Biochemist: What surface does this minibinder cover?

Structural biologist: A patch of strands and adjoining loops on a bacterial PH domain-containing protein, met mainly by the binder's second and third helices. Every structure and binding effect here is computed, not measured.

Biochemist: The target sequence is: MVSDTRLFRLAGGQSRDPAVEAWLRADSHPLRERARSWFNALRSQGGDVIELLHDGHPTACVGDLPFAYVNLFATHLNVGFYFGAVLPDPSRILSGNGRFMRHVKISLGDTANDAPLHALLAAAYEDVRARHAAQKQTNPE

The starting binder is: MTDEERLARVKRRIRQTAREMGGSPETGGFSALHFADQVDDPEDLDFLAAMLARNPRFAPFLAAYEAALR

Here is the predicted structure of the unmutated complex.
């Protein structure tokens, strides 16, 4: 397991961030409604999920550990996972060349990967919860 | 130069710039690496440039992008 002291951390998350709400309600992109639906699925994973708009992207966290984000390109959206390299991916829908980061690309009209993507969201949430709990144990005051 | 080579060169120069700057959130290096990782197809390179242009903290990474494509 990679040491939690090397994980990227984001301060300033909120249970319901006004900047995230503004992003979700912007309506000039054909995939905005799909992106909103996926981010709502992320924020619904648990009562300890908080959020922020990080570098223009809605980002879901537990504590200061981000676990997922949604981003829009001109003709597709990505649902990204900060520690995606360790997630179970039996349908092989994850892409990316980062050390840990992976994403799922969703094109306009494409729903083929919705079910396995829902499973990835749940797995990512459980993974970050475990990391957050372990971090509290390894950083006593 | 092929489109795939352009993508590889852009990613390589962004990674090098992030290493030189330390990669912290304040310098923008982690975010720049994150944006580069999101781009799997050369056709999305101009989206990467647009993201890097949105915030002055990414100016060194936008310069790296431009240098890679010269």
């Amino acid at each position: 397991m990679v040491s939690d002291t090397r994980l990227f951390r984001l301060a300033g998350g909120q249970s319901r961030d006004p900047a995230v709400e503004a992003w979700l309600r912007a309506d000039s992109h054909p995939l905005r409604e799909r992106a909103r639906s996926w981010f709502n699925a992320l924020r619904s994973q648990g009562g300890d999920v908080i959020e922020l708009l990080h570098d223009g992207h809605p980002t879901a966290c537990v504590g200061d550990l981000p676990f997922a984000y949604v981003n829009l390109f001109a003709t597709h959206l990505n649902v990204g996972f900060y520690f995606g390299a360790v997630l179970p991916d039996p349908s092989r829908i994850l892409s990316g060349n980062g050390r840990f980061m992976r994403h799922v690309k969703i094109s306009l009209g494409d729903t083929a990967n919705d079910a396995p993507l829902h499973a990835l969201l749940a797995a990512a949430y459980e993974d970050v919860r475990a990391r957050h709990a372990a971090q509290k144990q390894t950083n006593p005051e | 130069m092929t489109d795939e080579e352009r993508l590889a060169r852009v990613k390589r120069r962004i990674r090098q710039t992030a290493r030189e700057m330390g990669g912290s959130p304040e310098t923008g290096g982690f975010s720049a690496l994150h944006f580069a990782d999101q781009v799997d197809d050369p056709e999305d390179l101009d989206f990467l440039a647009a993201m890097l242009a949105r915030n002055p903290r990414f100016a060194p990474f936008l310069a790296a992008y431009e240098a890679a494509l010269r």

Each step builds on the best design so far, the incumbent. The first is F30Y/R54V. Binder F30 rests on target F8, Y82 and M101, while R54 grazes target G56. Would this variant lose grip?

Structural biologist: No, its predicted grip stays about the same, so neither substitution is kept. Y30 only brushes target R99 and M101, while V54 settles against target D55. Losses and gains may cancel.

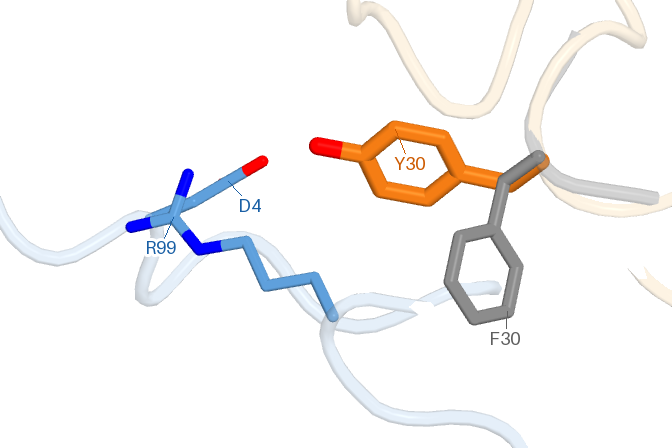
F30Y near target D4 and R99, with the old binder overlaid on the new pose (old side chain gray, new orange, target residues blue). Each close-up shows one of several predicted models, with close polar atoms joined by dashes; the description keeps to bonds found in a majority of the models.

Biochemist: Binder F35, in helix 2, lies against target D55. Does F35Y hurt binding?

Structural biologist: No, it is predicted to help, and becomes the incumbent. The pose shifts, and Y35 hydrogen-bonds to target D55 and H57 while packing against both and Y69. The added hydroxyl probably suits this polar patch while preserving the ring's packing.

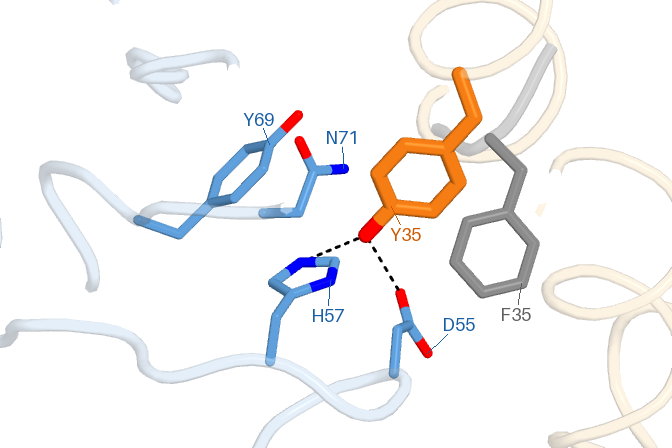
F35Y with target D55, H57, Y69 and N71.

Biochemist: Binder H34 hydrogen-bonds to target Y69 and touches M101, R102 and H103. Binder N55, in a loop, hydrogen-bonds to target D55. Should I prioritize H34M/N55Q?

Structural biologist: No, predicted binding falls sharply. The pose moves, M34 lies on target Y82 and M101, and Q55 scarcely reaches D55. Both original hydrogen bonds vanish, as does binder Y35's bond to target H57. Either substitution could be responsible.

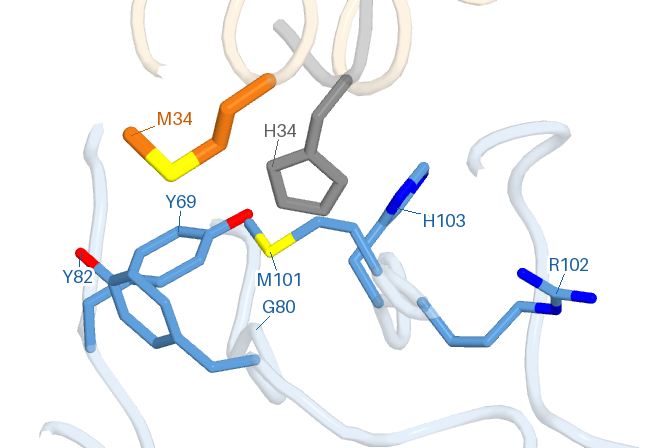
H34M with target Y69, Y82 and M101 to H103.

Biochemist: Could N55L alone, replacing that partner of target D55, weaken the interaction?

Structural biologist: Yes, it likely weakens it greatly. Leucine touches D55 but cannot hydrogen-bond to it. Since glutamine also lost the bond, asparagine's length and polarity may both matter.

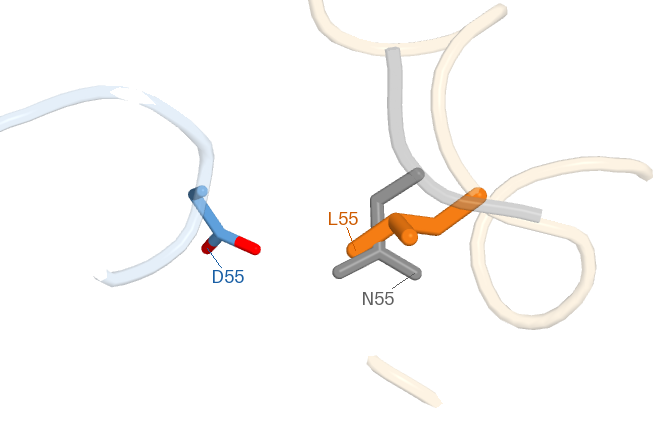
N55L beside target D55.

Biochemist: Binder E43 grazes target T75, and binder R57 forms a salt bridge with target D55 and a hydrogen bond with H54. Would E43M/R57E lose grip?

Structural biologist: Yes, its modelled grip loosens. M43 remains peripheral, and E57 finds no stable partner. I suspect the charge reversal beside an aspartate, though this step doesn't isolate it.

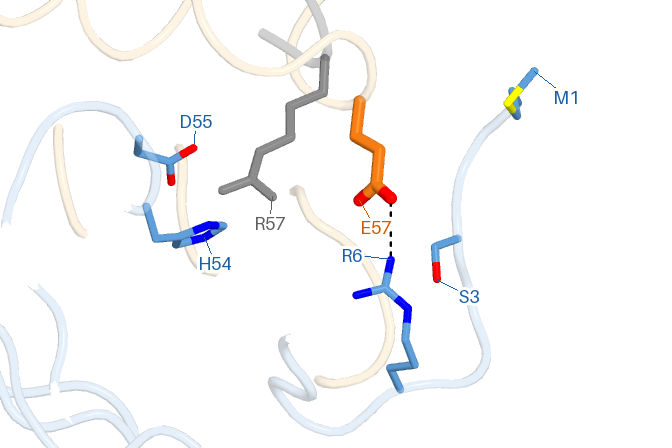
R57E near target R6, H54 and D55.

Biochemist: Binder H34 still bonds to target Y69, and F47, in helix 3, sits on target L72 and F73. Does H34Y/F47I hurt binding?

Structural biologist: Yes, the prediction is weaker binding. Y34 makes new hydrogen bonds to the target backbone at S95, R102 and H103, and I47 retains F73. But binder Y35 loses its bond to target H57, and Q38 its bond to target N71. The larger ring may displace its neighbors, although F47I could contribute.

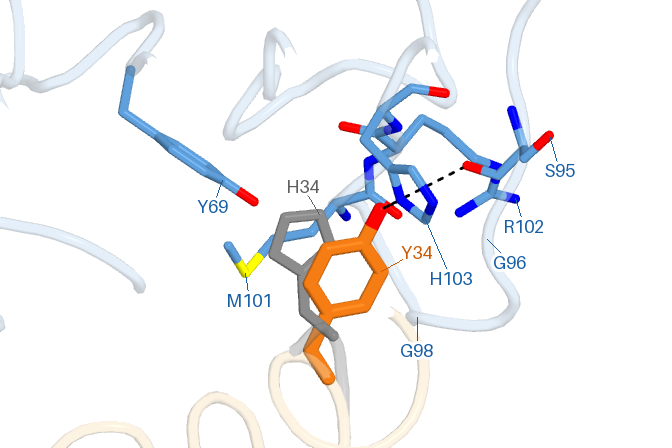
H34Y with target Y69, S95, G96, G98 and M101 to H103.

Biochemist: Binder F30 now lies on target F8 and F100. S31 brushes target D55 and M101, and L48 brushes target F73. Should I prioritize F30Y/S31V/L48R?

Structural biologist: No, expected binding drops steeply, and the binder can't be placed reliably. That leaves no contacts to explain it. F30Y was tolerated earlier, but in a different setting, so I can't single out a cause.

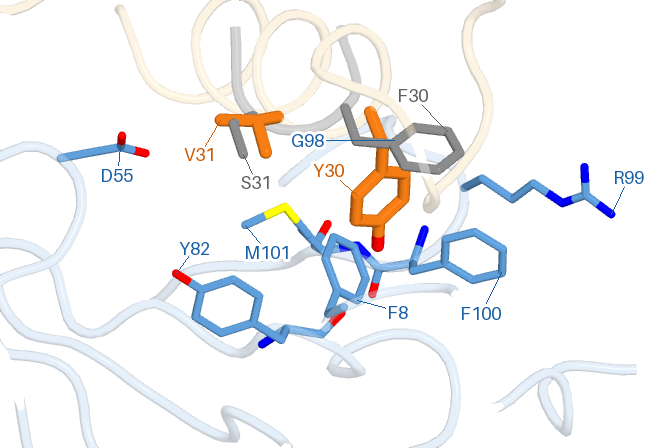
F30Y and S31V overlaid on the earlier design's pose, near target F8, D55, F100 and M101.

Biochemist: Binder D40 forms a salt bridge with target K105, E43 skims T75, and F47 covers L72 and F73. Could D40P/E43M/F47A weaken the interaction?

Structural biologist: Yes, it should weaken it severely, and no dependable binding arrangement emerges. Proline removes a charge and constrains the loop, while alanine gives up most of a hydrophobic side chain. Either might be costly.

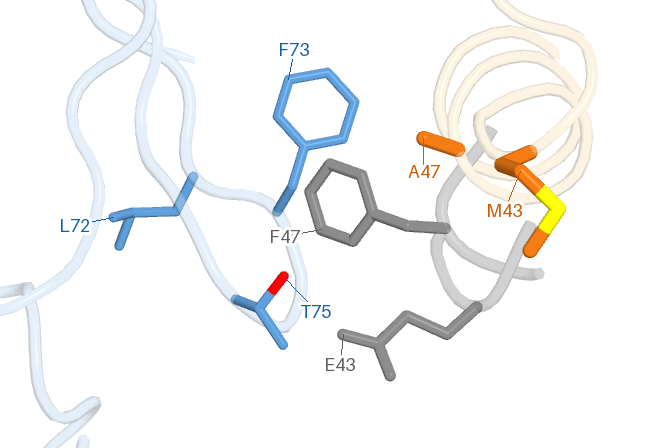
F47A and E43M with target L72, F73 and T75.

Biochemist: Binder Q38 hydrogen-bonds to target Y69 and N71, bonds through backbone with H76, and touches F73, N78 and H103. Would Q38Y lose grip?

Structural biologist: Yes, the predicted grip is far looser, with the binder's position left uncertain. Glutamine's slim amide can both donate and accept hydrogen bonds, and a rigid ring probably cannot fit the same enclosed site.

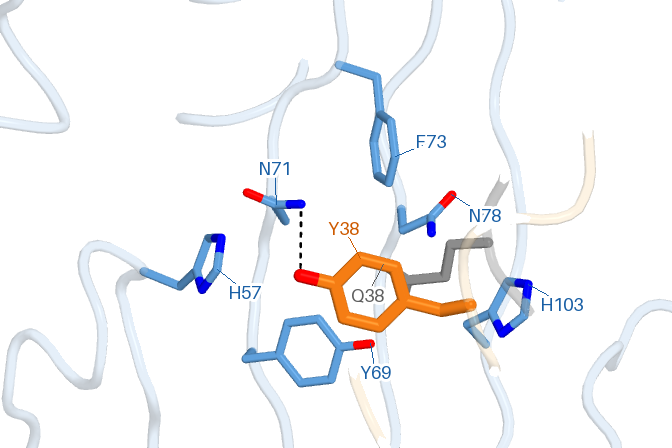
Q38Y among target H57, Y69, N71, F73, N78 and H103.

Biochemist: Back to binder H34, bonded to target Y69 and lying against M101 to H103. Does H34N hurt binding?

Structural biologist: No, it helps in the predictions, giving a new incumbent. N34 keeps the Y69 bond and M101 contact but leaves R102 and H103, and binder M51 now reaches target N71. A smaller residue may let the helix seat more comfortably.

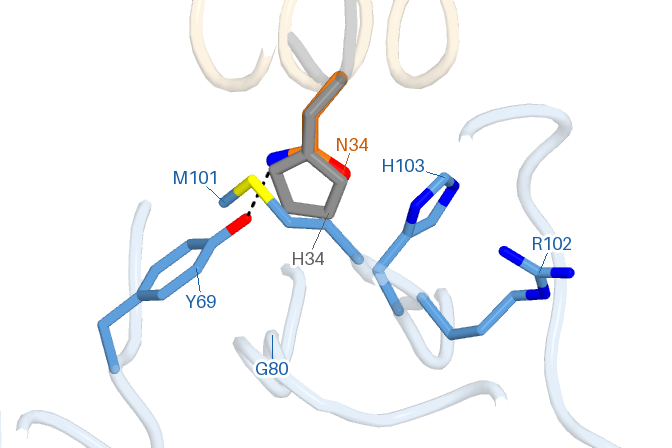
H34N with target Y69 and M101 to H103.

Biochemist: That M51 rests on target N71 and F73. Should I prioritize M51K?

Structural biologist: There's no particular reason to. Computed binding is about level, so the incumbent stays. K51 hydrogen-bonds to target H57, N71 and the D55 backbone. However, binder F30 leaves target F8 and F100, and Y35 loses its H57 bond, perhaps offsetting the gain.

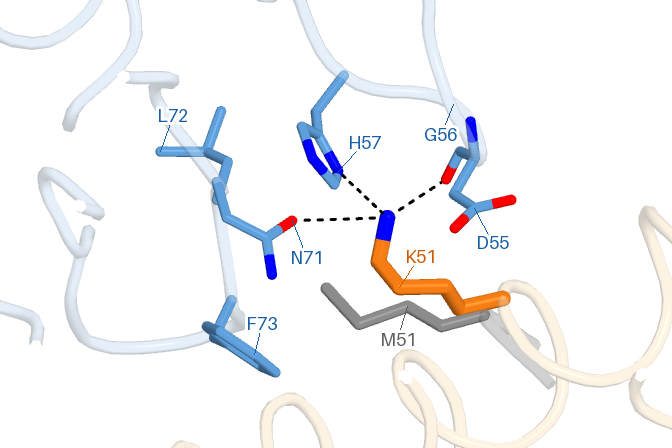
M51K with target D55, H57, N71 and F73.

Biochemist: Binder S31 only skirts target D55 and M101, while N34 bonds to Y69 and touches M101. Could S31E/N34A weaken the interaction?

Structural biologist: Unlikely; it should strengthen it, and both substitutions carry forward. E31 packs against target F8 and M101, A34 keeps M101, and binder D37 gains a hydrogen bond to target N97. So position 34 can do without the Y69 bond. Longer reach at 31 or alanine's small size and helix preference could explain the improvement.

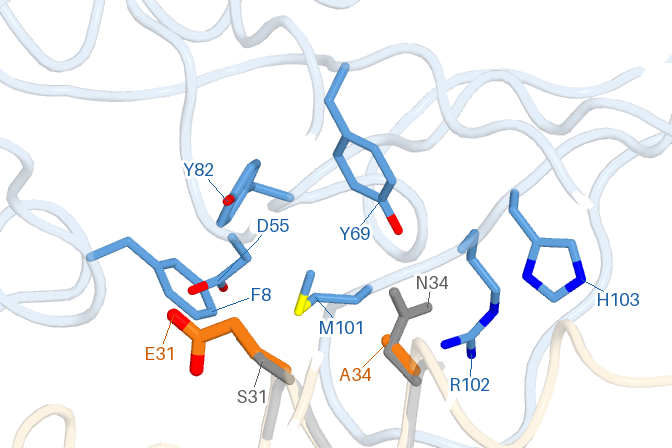
N34A and S31E with target F8, D55, Y69 and M101.

Biochemist: Now binder E43 has no lasting contact, F47 lies on target F73 and A74, and M51 touches F73. Would E43R/F47V/M51K lose grip?

Structural biologist: No, its predicted grip tightens, and it becomes the incumbent. R43 grazes target T75, V47 holds F73, and K51 again bonds to H57, N71 and the D55 backbone. Binder D44 also packs against target A74. This time F30 keeps its contacts. The combination may accommodate lysine better, but no single substitution earns the credit.

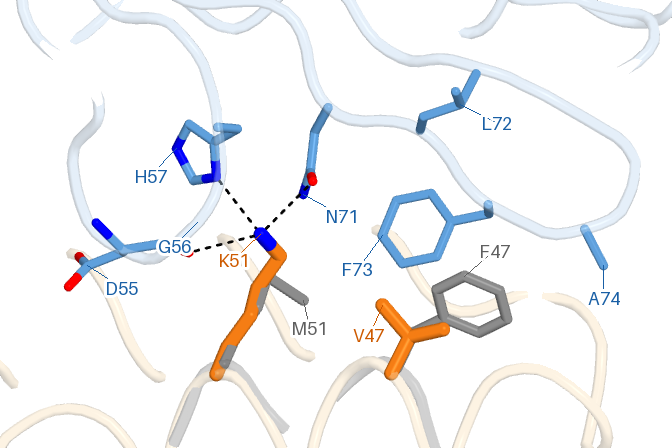
M51K and F47V with target D55, H57, N71, F73 and A74.

Biochemist: Binder Y35 hydrogen-bonds to target D55 and packs on it, H57 and Y69. Does Y35E hurt binding?

Structural biologist: Yes, it is expected to hurt. E35 bonds to target N71 instead, and binder R54 and R57 lose their contacts with target G56 and H54, respectively. Removing the ring and bringing negative charge near D55 probably both count against it.

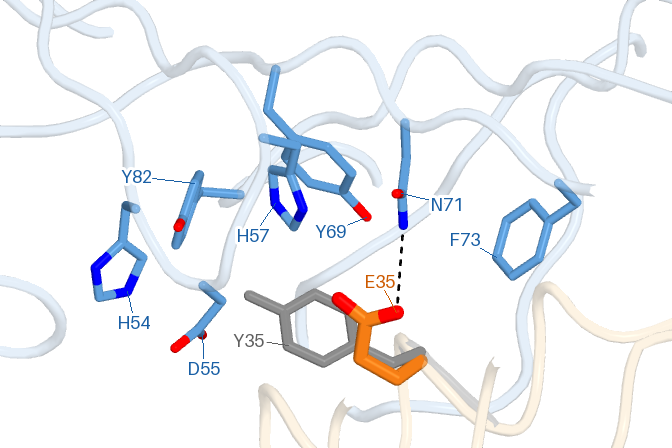
Y35E with target H54, D55, H57, Y69 and N71.

Biochemist: Binder D44 touches target F73 and A74 and hydrogen-bonds to the A74 backbone. Should I prioritize D44V?

Structural biologist: No, predicted binding falls a long way, and no trustworthy pose remains. Valine's side chain can't accept that hydrogen bond, so a polar anchor is probably lost, despite the hydrophobic neighbors.

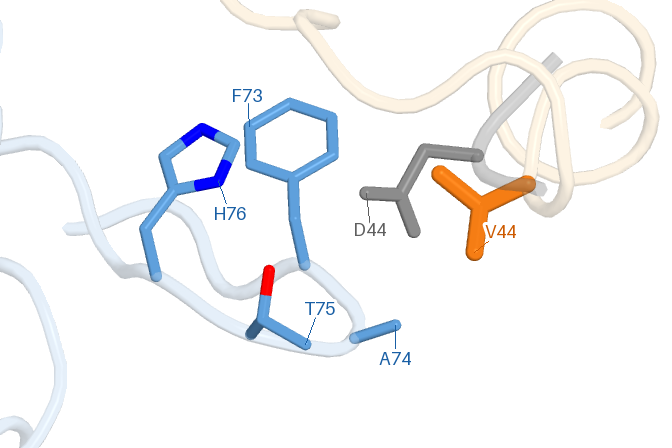
D44V overlaid on the earlier design's pose, beside target F73 to H76.

Biochemist: Binder V39, in a loop, only just reaches target F73. Could V39I weaken the interaction?

Structural biologist: Unlikely; it should stay similar, and the incumbent stands. I39 packs against F73, but binder D44 loses its packing on target A74, possibly an even trade.

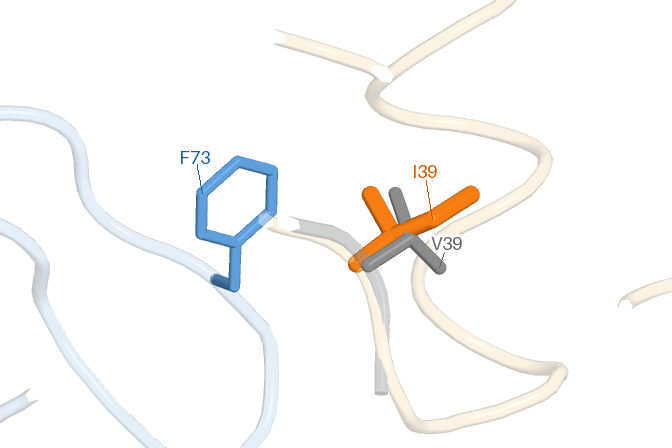
V39I beside target F73.

Biochemist: Which design is best overall?

Structural biologist: The one carrying S31E/H34A/F35Y/E43R/F47V/M51K relative to the start. Its predicted binding is far better, and its interface is modelled confidently.

Its sequence is: MTDEERLARVKRRIRQTAREMGGSPETGGFEALAYADQVDDPRDLDVLAAKLARNPRFAPFLAAYEAALR

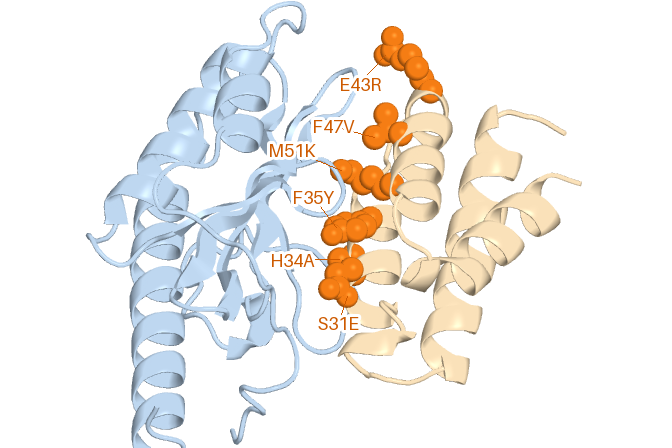
The final complex, with the target pale blue, the binder pale orange and side chains differing from the start as orange spheres.

Biochemist: So what does this target want from a binder?

Structural biologist: The predictions favor well-placed polar partners. Around target D55, that means binder tyrosine at 35, asparagine at 55 and probably arginine at 57. Glutamine at 38 serves target Y69 and N71, and aspartate at 44 holds the A74 backbone. Position 34 seems to prefer something small against target M101.

The best design also packs binder F30 and E31 on target F8, pairs D40 with target K105, and sets V47 on target F73, though none was tested alone. Lysine at 51 adds bonds to target H57 and N71 but is favored only in combination.

The predictions argue against an aromatic ring at 38, hydrophobic replacements at 44 or 55, and probably bulk at 34 or acidic residues facing target D55. Extra contacts are no gain if they displace the ones already holding the interface.